Client: What is the starting design, and how does it sit on its target?

Consultant: It is a nanobody (VHH) against an XRE family transcriptional regulator from Dehalococcoides.

The target sequence is: MSANATIVVMNNITVANNLLSALINLQDDLKLSNTAFAAKLGINRQLWQMTKSGIRPIHLTILKAVIRNFPQLIPEVIVHMSIKDGNETN

The starting nanobody is: QVQLQESGGGLVQAGGSLRLSCAASGQTLSTYDVGWFRQAPGKEREFVALIDKDENDGYYADSVQGRFTISRDNAETTVYLQMNSLKPEDTAVYYCAAIRVTGRYYVEITHYWGQGTQVTVSS

The two are predicted to dock like this:
Amino acid sequence: MSANATIVVMNNITVANNLLSALINLQDDLKLSNTAFAAKLGINRQLWQMTKSGIRPIHLTILKAVIRNFPQLIPEVIVHMSIKDGNETN
Amino acid sequence: QVQLQESGGGLVQAGGSLRLSCAASGQTLSTYDVGWFRQAPGKEREFVALIDKDENDGYYADSVQGRFTISRDNAETTVYLQMNSLKPEDTAVYYCAAIRVTGRYYVEITHYWGQGTQVTVSS
């Protein structure tokens, strides 16, 4: 009998200080429910909940909504859109 | 660290119903969003349903909308998935996951998975 005791690896999704973190923090600072925050963005509540829970990545619909409704976060949108693996030029 | 146990799976005829349960050992789930996911053999794990910790609202994959209902018990120690009008394509191992969002500058979204329960829907 092989004794392969394996710790079940928990899936973790880390969101570094970026656009998603900024949006989650803004919702928390405003003390808004998921329903109210989605309404303030003018987006579907399910879209926001799935994004916040790490089930789906940030969709273009959310980027457009942030630009329209929270212009103070436009720098974070720009950084989010400009990040690419291997896009360094010499 | 939360430990989760699913129960309520089994064999059922198409058109039938099952209720799955997800319970944390020795604690409530009141501070977690809780989701159900499923994985059929040879397929990727897919989202089924999620219940929000703050509003107790359910969110569903399109394939199960109107047939499945996610809920919490009054004590918030158990999350249920009521599965009605079951179809053979619902056959899968169903996993629950507790989801926590923590941190400020380094926001972490953490999923804690149960071991799964088999659901088999015969035609």

Numbering runs sequentially along each chain, without an antibody scheme. All structures and effects on binding here are computational judgments, not measurements.

The binder's CDR2 loop lies against a largely polar helical patch that includes the target's Asn34, Thr35, Arg45, Gln46 and Gln49. CDR3 reaches the target's strand around Thr14, its helix at Ser21 to Asn25, and Ser53. The binder's framework residues Phe37 and Phe47 cover the target's Ile55.

Client: What does D57K+I99H do?

Consultant: It comes out far behind the start in the prediction, with no reliable placement on the target. The binder's Asp57 in CDR2 forms a salt bridge with the target's Arg45, and its Ile99 in CDR3 rests on the target's Ser53. Lysine might repel that arginine, but the two mutations cannot be judged separately.

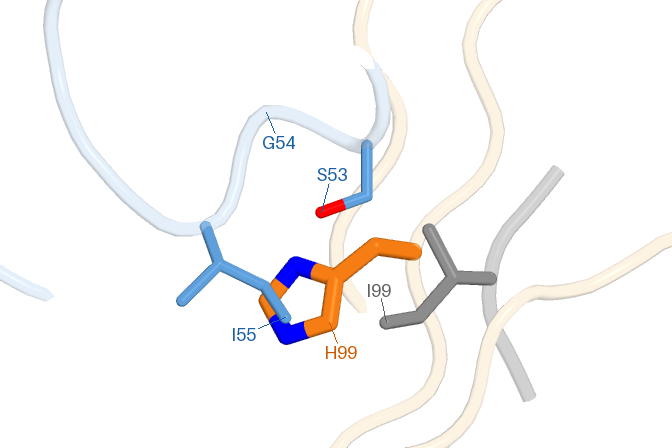
I99H is shown with the target's Ser53, Gly54 and Ile55, with the old side chain gray, the new one orange and target residues blue. Throughout, dashed lines are the polar contacts of just the one model drawn; only those that persist from model to model count as bonds in the text.

Client: What about V107L in CDR3?

Consultant: The prediction puts it behind the start. The binder's Val107 nestles against the target's Ser21 and Ile24, whereas the leucine variant has no dependable pose. The longer side chain may not fit against that helix.

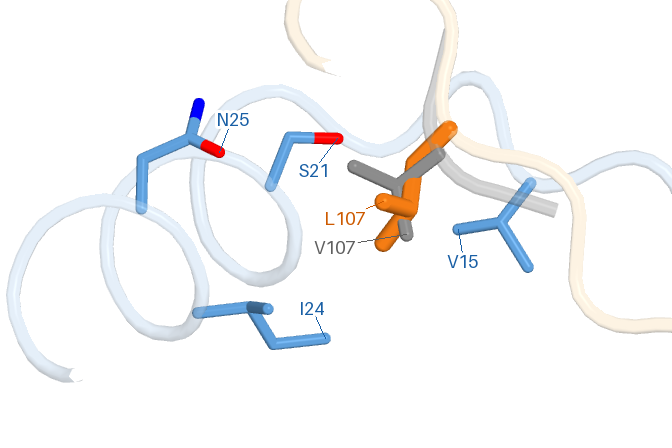
V107L is shown with the target's Val15, Ser21, Ile24 and Asn25.

Client: How does Y59S in CDR2 fare?

Consultant: It comes out ahead in the prediction and becomes the best design so far. The binder's Tyr59 lies across the target's Arg45, Gln46, Gln49 and Met50. Serine still touches Gln46 and hydrogen-bonds to Arg45 and Gln49, so a small hydroxyl side chain seems to suit this polar patch. That is despite the binder's Asp33 losing its hydrogen bond to Gln49, and its Glu55 the salt bridge to Arg45.

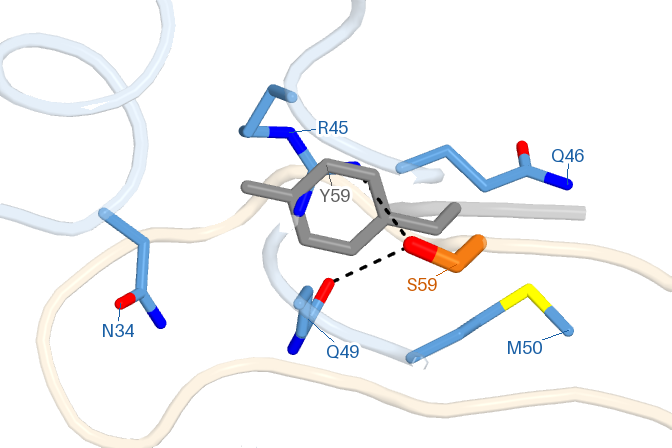
Y59S is shown with the target's Arg45, Gln46, Gln49 and Met50.

Client: And E55A+R104L?

Consultant: That variant falls far behind in the prediction, and its placement is uncertain. The binder's Glu55 in CDR2 hydrogen-bonds to the target's Asn34 and Thr35, while its Arg104 in CDR3 contacts the target's Asn25 and pairs with Asp29. Nonpolar side chains cannot replace that hydrogen bonding or charge pairing, though either loss could be responsible.

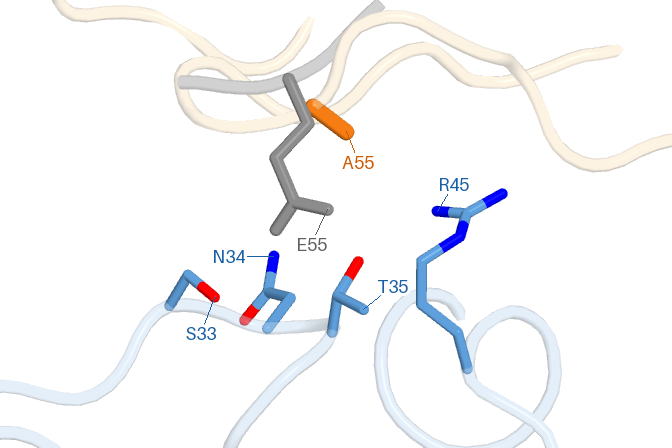
E55A, laid onto the earlier design's pose, is shown with the target's Ser33, Asn34, Thr35 and Arg45.

Client: What happens with D57S+T110H?

Consultant: The pair comes out ahead in the prediction, and both mutations carry forward. By now the binder's Asp57 only grazes the target's Arg45, and serine is similarly peripheral. In CDR3, His110 leans on the target's Ile13 as threonine does. The binder's Ile109 loses touch with the target's Gly54, and its Trp113 loses a hydrogen bond to Asn12. These contacts do not explain the gain.

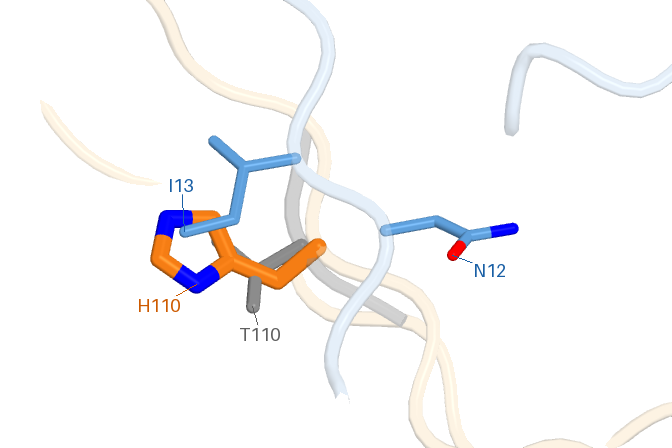
T110H is shown with the target's Asn12 and Ile13.

Client: How about L50H+S57W, both in CDR2?

Consultant: They land far behind the best design so far in the prediction, without a trustworthy pose. The binder's Leu50 sits against the target's Gln49 and Ile55, while its Ser57 skims Arg45 and Gln49. A polar ring at 50 or a bulky one at 57 could disturb that fit.

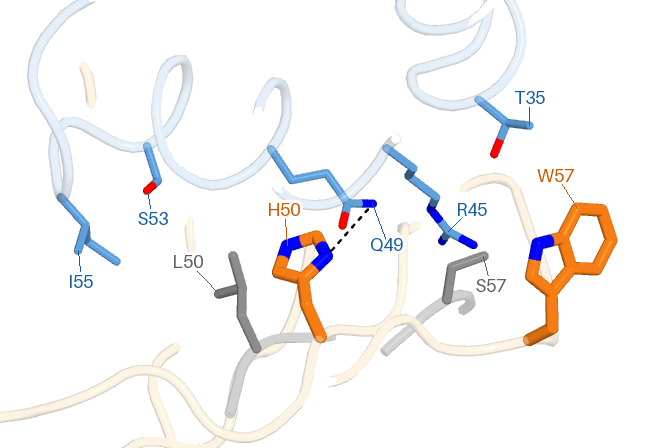
L50H+S57W is shown with the target's Thr35, Arg45, Gln49, Ser53 and Ile55.

Client: What does S59D+I99V give?

Consultant: It also comes out far behind in the prediction, with no settled position on the target. The binder's Ser59 bonds to the target's Arg45 and Gln49, and its Ile99 touches the target's Ser53. Aspartate might seem a natural partner for arginine, but it cannot donate a hydrogen bond as serine can. Valine's shorter reach could equally matter.

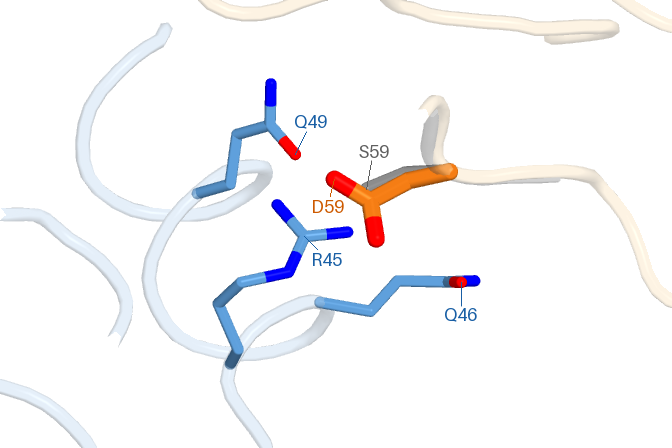
S59D, laid onto the earlier design's pose, is shown with the target's Arg45, Gln46 and Gln49.

Client: And S59Y on its own?

Consultant: Restoring tyrosine leaves the design far behind in the prediction. The ring again covers the target's Arg45, Gln46, Gln49 and Met50, but serine's hydrogen bonds disappear, as does one from the binder's Gly58 backbone to Arg45. New links from the binder's Asp33 to Gln49 and its Arg104 to the target's Asp28 do not compensate. This supports the inference that polar bonding matters more here than coverage.

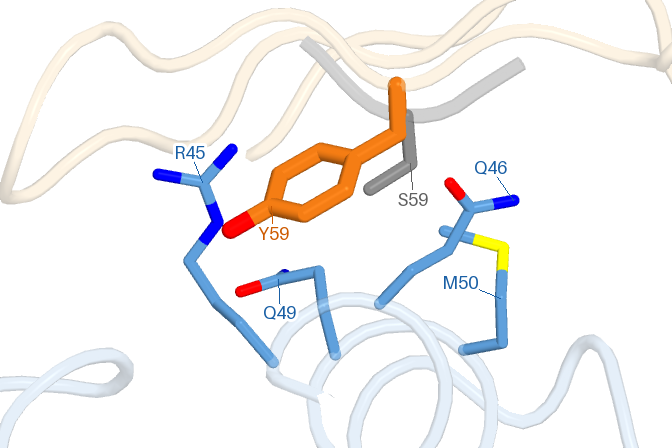
S59Y is shown with the target's Arg45, Gln46, Gln49 and Met50.

Client: Where does I51L+H111Y land?

Consultant: Ahead in the prediction, making it the best design so far. In CDR2, either residue at 51 only brushes the target's Gln49. In CDR3, Tyr111 keeps histidine's hydrogen bonds to the backbone of the target's Asn12 and Ser53. The binder's Glu55 gains contact with the target's Thr35, while its Leu50 leaves Ile55 and its Ile99 leaves Ser53. No clear cause emerges, so neither mutation gets sole credit.

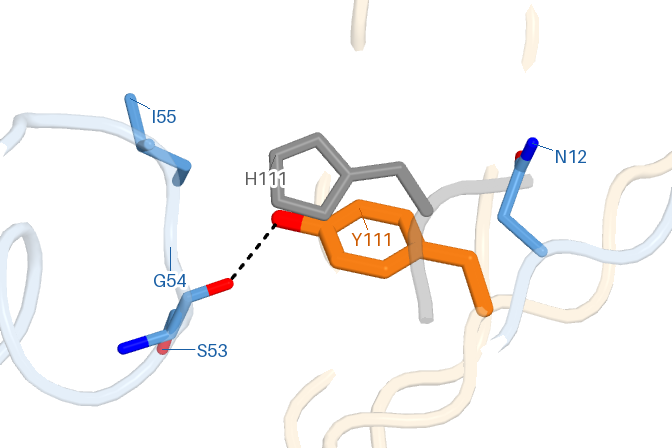
H111Y is shown with the target's Asn12, Ser53, Gly54 and Ile55.

Client: What about D33P+L50M?

Consultant: The prediction places it far behind. In CDR1, the binder's Asp33 lightly touches the target's Gln49 and Ser53, while proline makes no lasting contact. The binder's Met50 keeps leucine's contact with Gln49 and adds Ser53. Its Val107 gains a backbone hydrogen bond to the target's Ser21, but its Glu55 stops packing against Ser33 and Thr35. Either mutation might unsettle the neighboring loops.

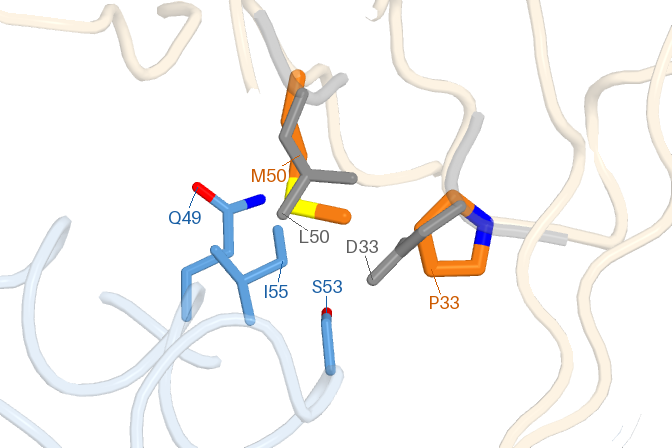
D33P+L50M is shown with the target's Gln49, Ser53 and Ile55.

Client: How does I109N in CDR3 do?

Consultant: It comes out behind in the prediction. The binder's Ile109 pairs backbone to backbone with the target's Thr14 and rests on Ser53. Asparagine keeps the Ser53 contact but bonds to the target's Lys52 backbone instead, and the pose shifts. Despite some new contacts, the binder's Val101 leaves the target's Ile24, and its Arg104 leaves Asn25 and Asp29. A nonpolar side chain here probably helps hold CDR3 in register.

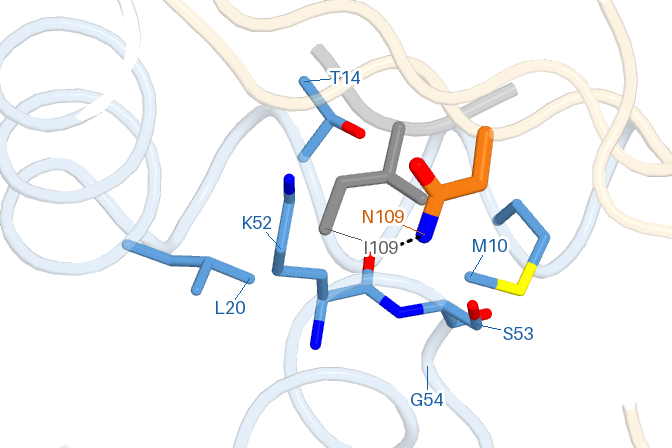
I109N is shown with the target's Thr14, Leu20, Lys52 and Ser53.

Client: And V101P, in the same loop?

Consultant: This variant trails the best design so far in the prediction. The binder's Val101 makes a hydrophobic contact with the target's Ile24, whereas proline merely grazes Lys52. Losing that contact, or stiffening the loop, may outweigh the gains, which link the binder's Glu46 to the target's Thr6 and its Val107 backbone to Ser21.

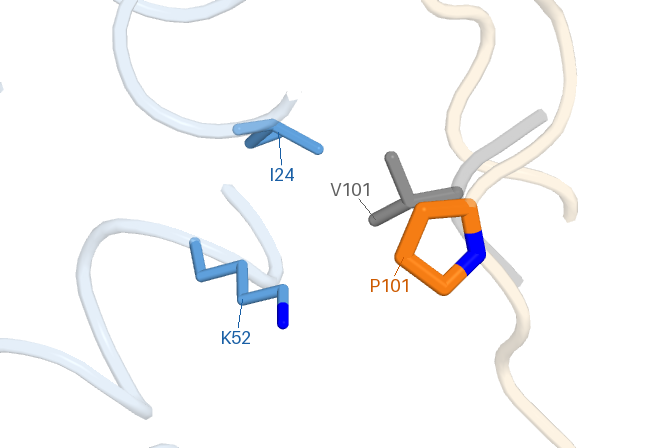
V101P is shown with the target's Ile24 and Lys52.

Client: What comes of L50S+S59L?

Consultant: It drops far behind in the prediction, and no pose is convincing. The swap shrinks the binder's Leu50, which presses on the target's Gln49, and removes the Ser59 hydroxyl that bonds to the target's Arg45 and Gln49. Each position may need its existing chemistry, but this variant isolates neither.

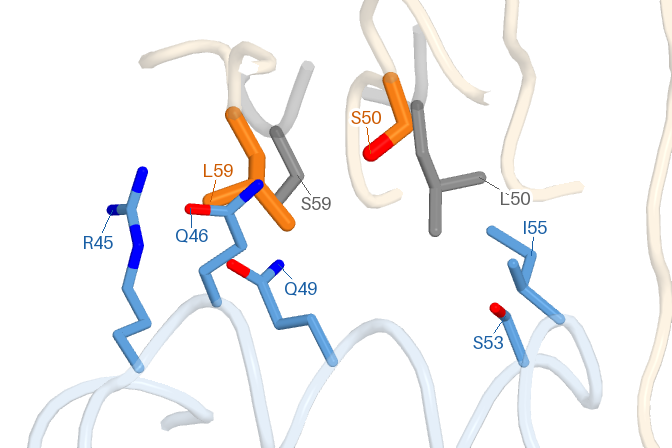
L50S+S59L is shown with the target's Arg45, Gln46, Gln49, Ser53 and Ile55.

Client: What about L51G?

Consultant: It moves ahead in the prediction and is carried forward. The binder's Leu51 hardly reaches the target, but Gly51 makes a backbone hydrogen bond to the target's Gln49, and the binder's Ser57 now settles against Arg45. Glycine's flexibility plausibly lets CDR2 fit the helix more closely.

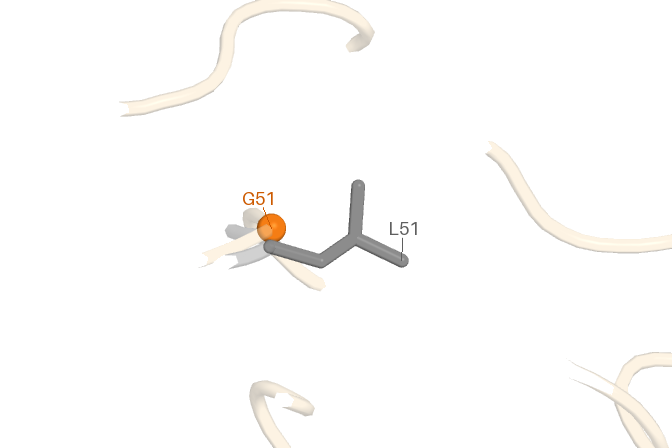
L51G is shown with no target residue close enough to be drawn.

Client: How does D52S in CDR2 compare?

Consultant: It comes out far behind in the prediction. The binder's Asp52 hydrogen-bonds to the target's Asn34 and forms a salt bridge with Arg45, and serine does neither. The binder's Glu55 picks up contacts with the target's Ser33 and Asn34, but the new Gly51 and Ser57 contacts vanish, along with the bond between the binder's Trp113 and the target's Asn12. The aspartate appears to anchor the loop.

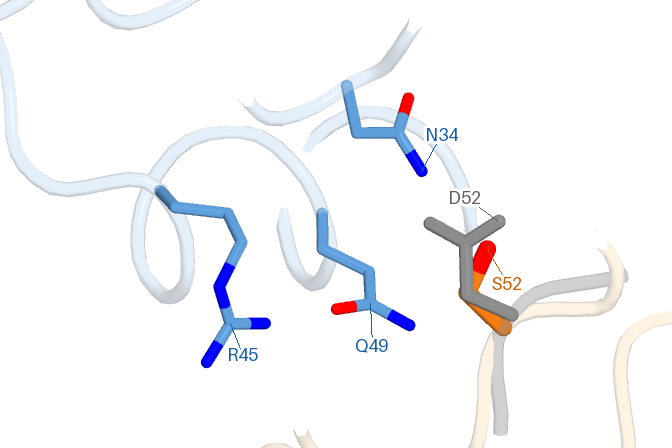
D52S is shown with the target's Asn34, Arg45 and Gln49.

Client: And E108L in CDR3?

Consultant: It comes out about level in the prediction and is not kept. The binder's Glu108 lies against the target's Ile13. Leucine adds contact with Val15, while the binder's Trp113 loses its hydrogen bond to the target's Asn12. These may offset each other, and the charge seems dispensable.

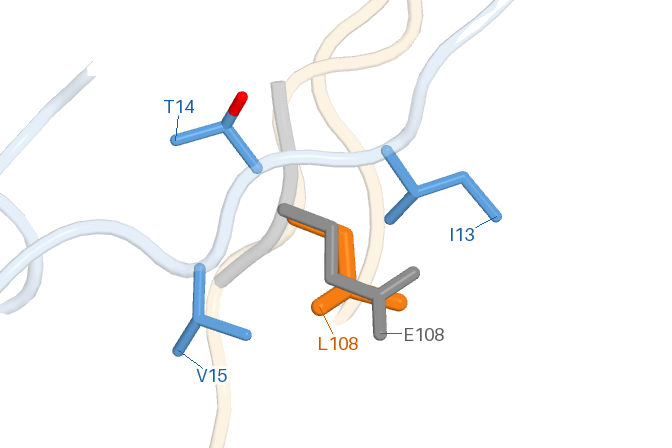
E108L is shown with the target's Ile13, Thr14 and Val15.

Client: What does D52E do?

Consultant: The prediction puts it far behind. Glutamate keeps the bonds to the target's Asn34 and Arg45 and adds contact with Gln49, and the binder's Ser57 and Arg104 also gain polar links. However, the binder's Gly51 loses its bond to Gln49, and its Glu55 loses those to the backbone of the target's Asn34 and Thr35. The extra carbon probably displaces the loop, so length seems to matter as well as charge.

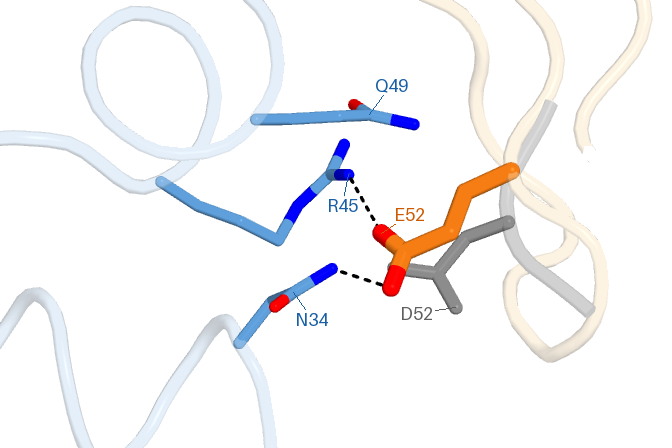
D52E is shown with the target's Asn34, Arg45 and Gln49.

Client: Which design is best overall?

Consultant: The one carrying I51G+D57S+Y59S+T110H+H111Y. It comes out far ahead of the start in the prediction, with a confidently modelled interface.

Its sequence is: QVQLQESGGGLVQAGGSLRLSCAASGQTLSTYDVGWFRQAPGKEREFVALGDKDENSGSYADSVQGRFTISRDNAETTVYLQMNSLKPEDTAVYYCAAIRVTGRYYVEIHYYWGQGTQVTVSS

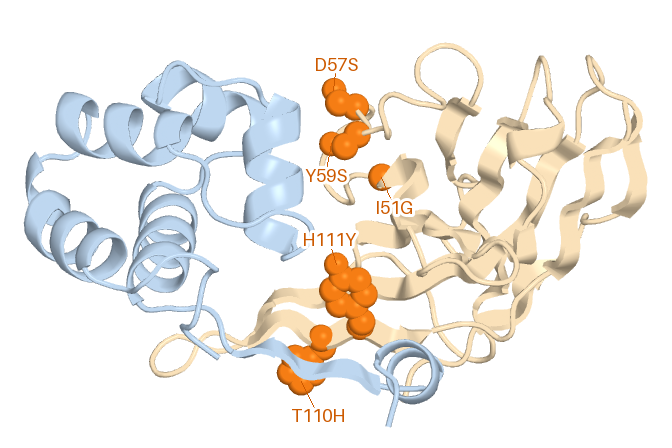
The final complex is shown with the target pale blue, the binder pale orange and side chains that differ from the start as orange spheres.

Client: So what does this target want from a binder?

Consultant: In CDR2, the predictions favor a compact polar network against the target's Asn34, Thr35, Arg45 and Gln49. That means aspartate at binder position 52, serine at 59 and glycine at 51. Glu55 adds hydrogen bonds and a salt bridge, though its contribution is not isolated.

In CDR3, they favor nonpolar Val101 and Val107 against the target's Ile24, and Ile109 against its Ser53. The modelled interface also has the backbones of the binder's 107, 109 and 111 pairing with the target's Ala16, Thr14 and Asn12, the binder's Arg104 meeting the target's Asp29, and framework phenylalanines covering the target's Met50 and Ile55. Binder position 108 accepts glutamate or leucine. Ser57, His110 and Tyr111 arrive in paired mutations, so their individual value is uncertain.

The predictions argue against lengthening Asp52 or swapping it for serine, and against tyrosine at 59, leucine at 107, proline at 101 and asparagine at 109. Every variant that replaces Leu50 also falls far behind, although each carries a second mutation, so leucine is the cautious choice there.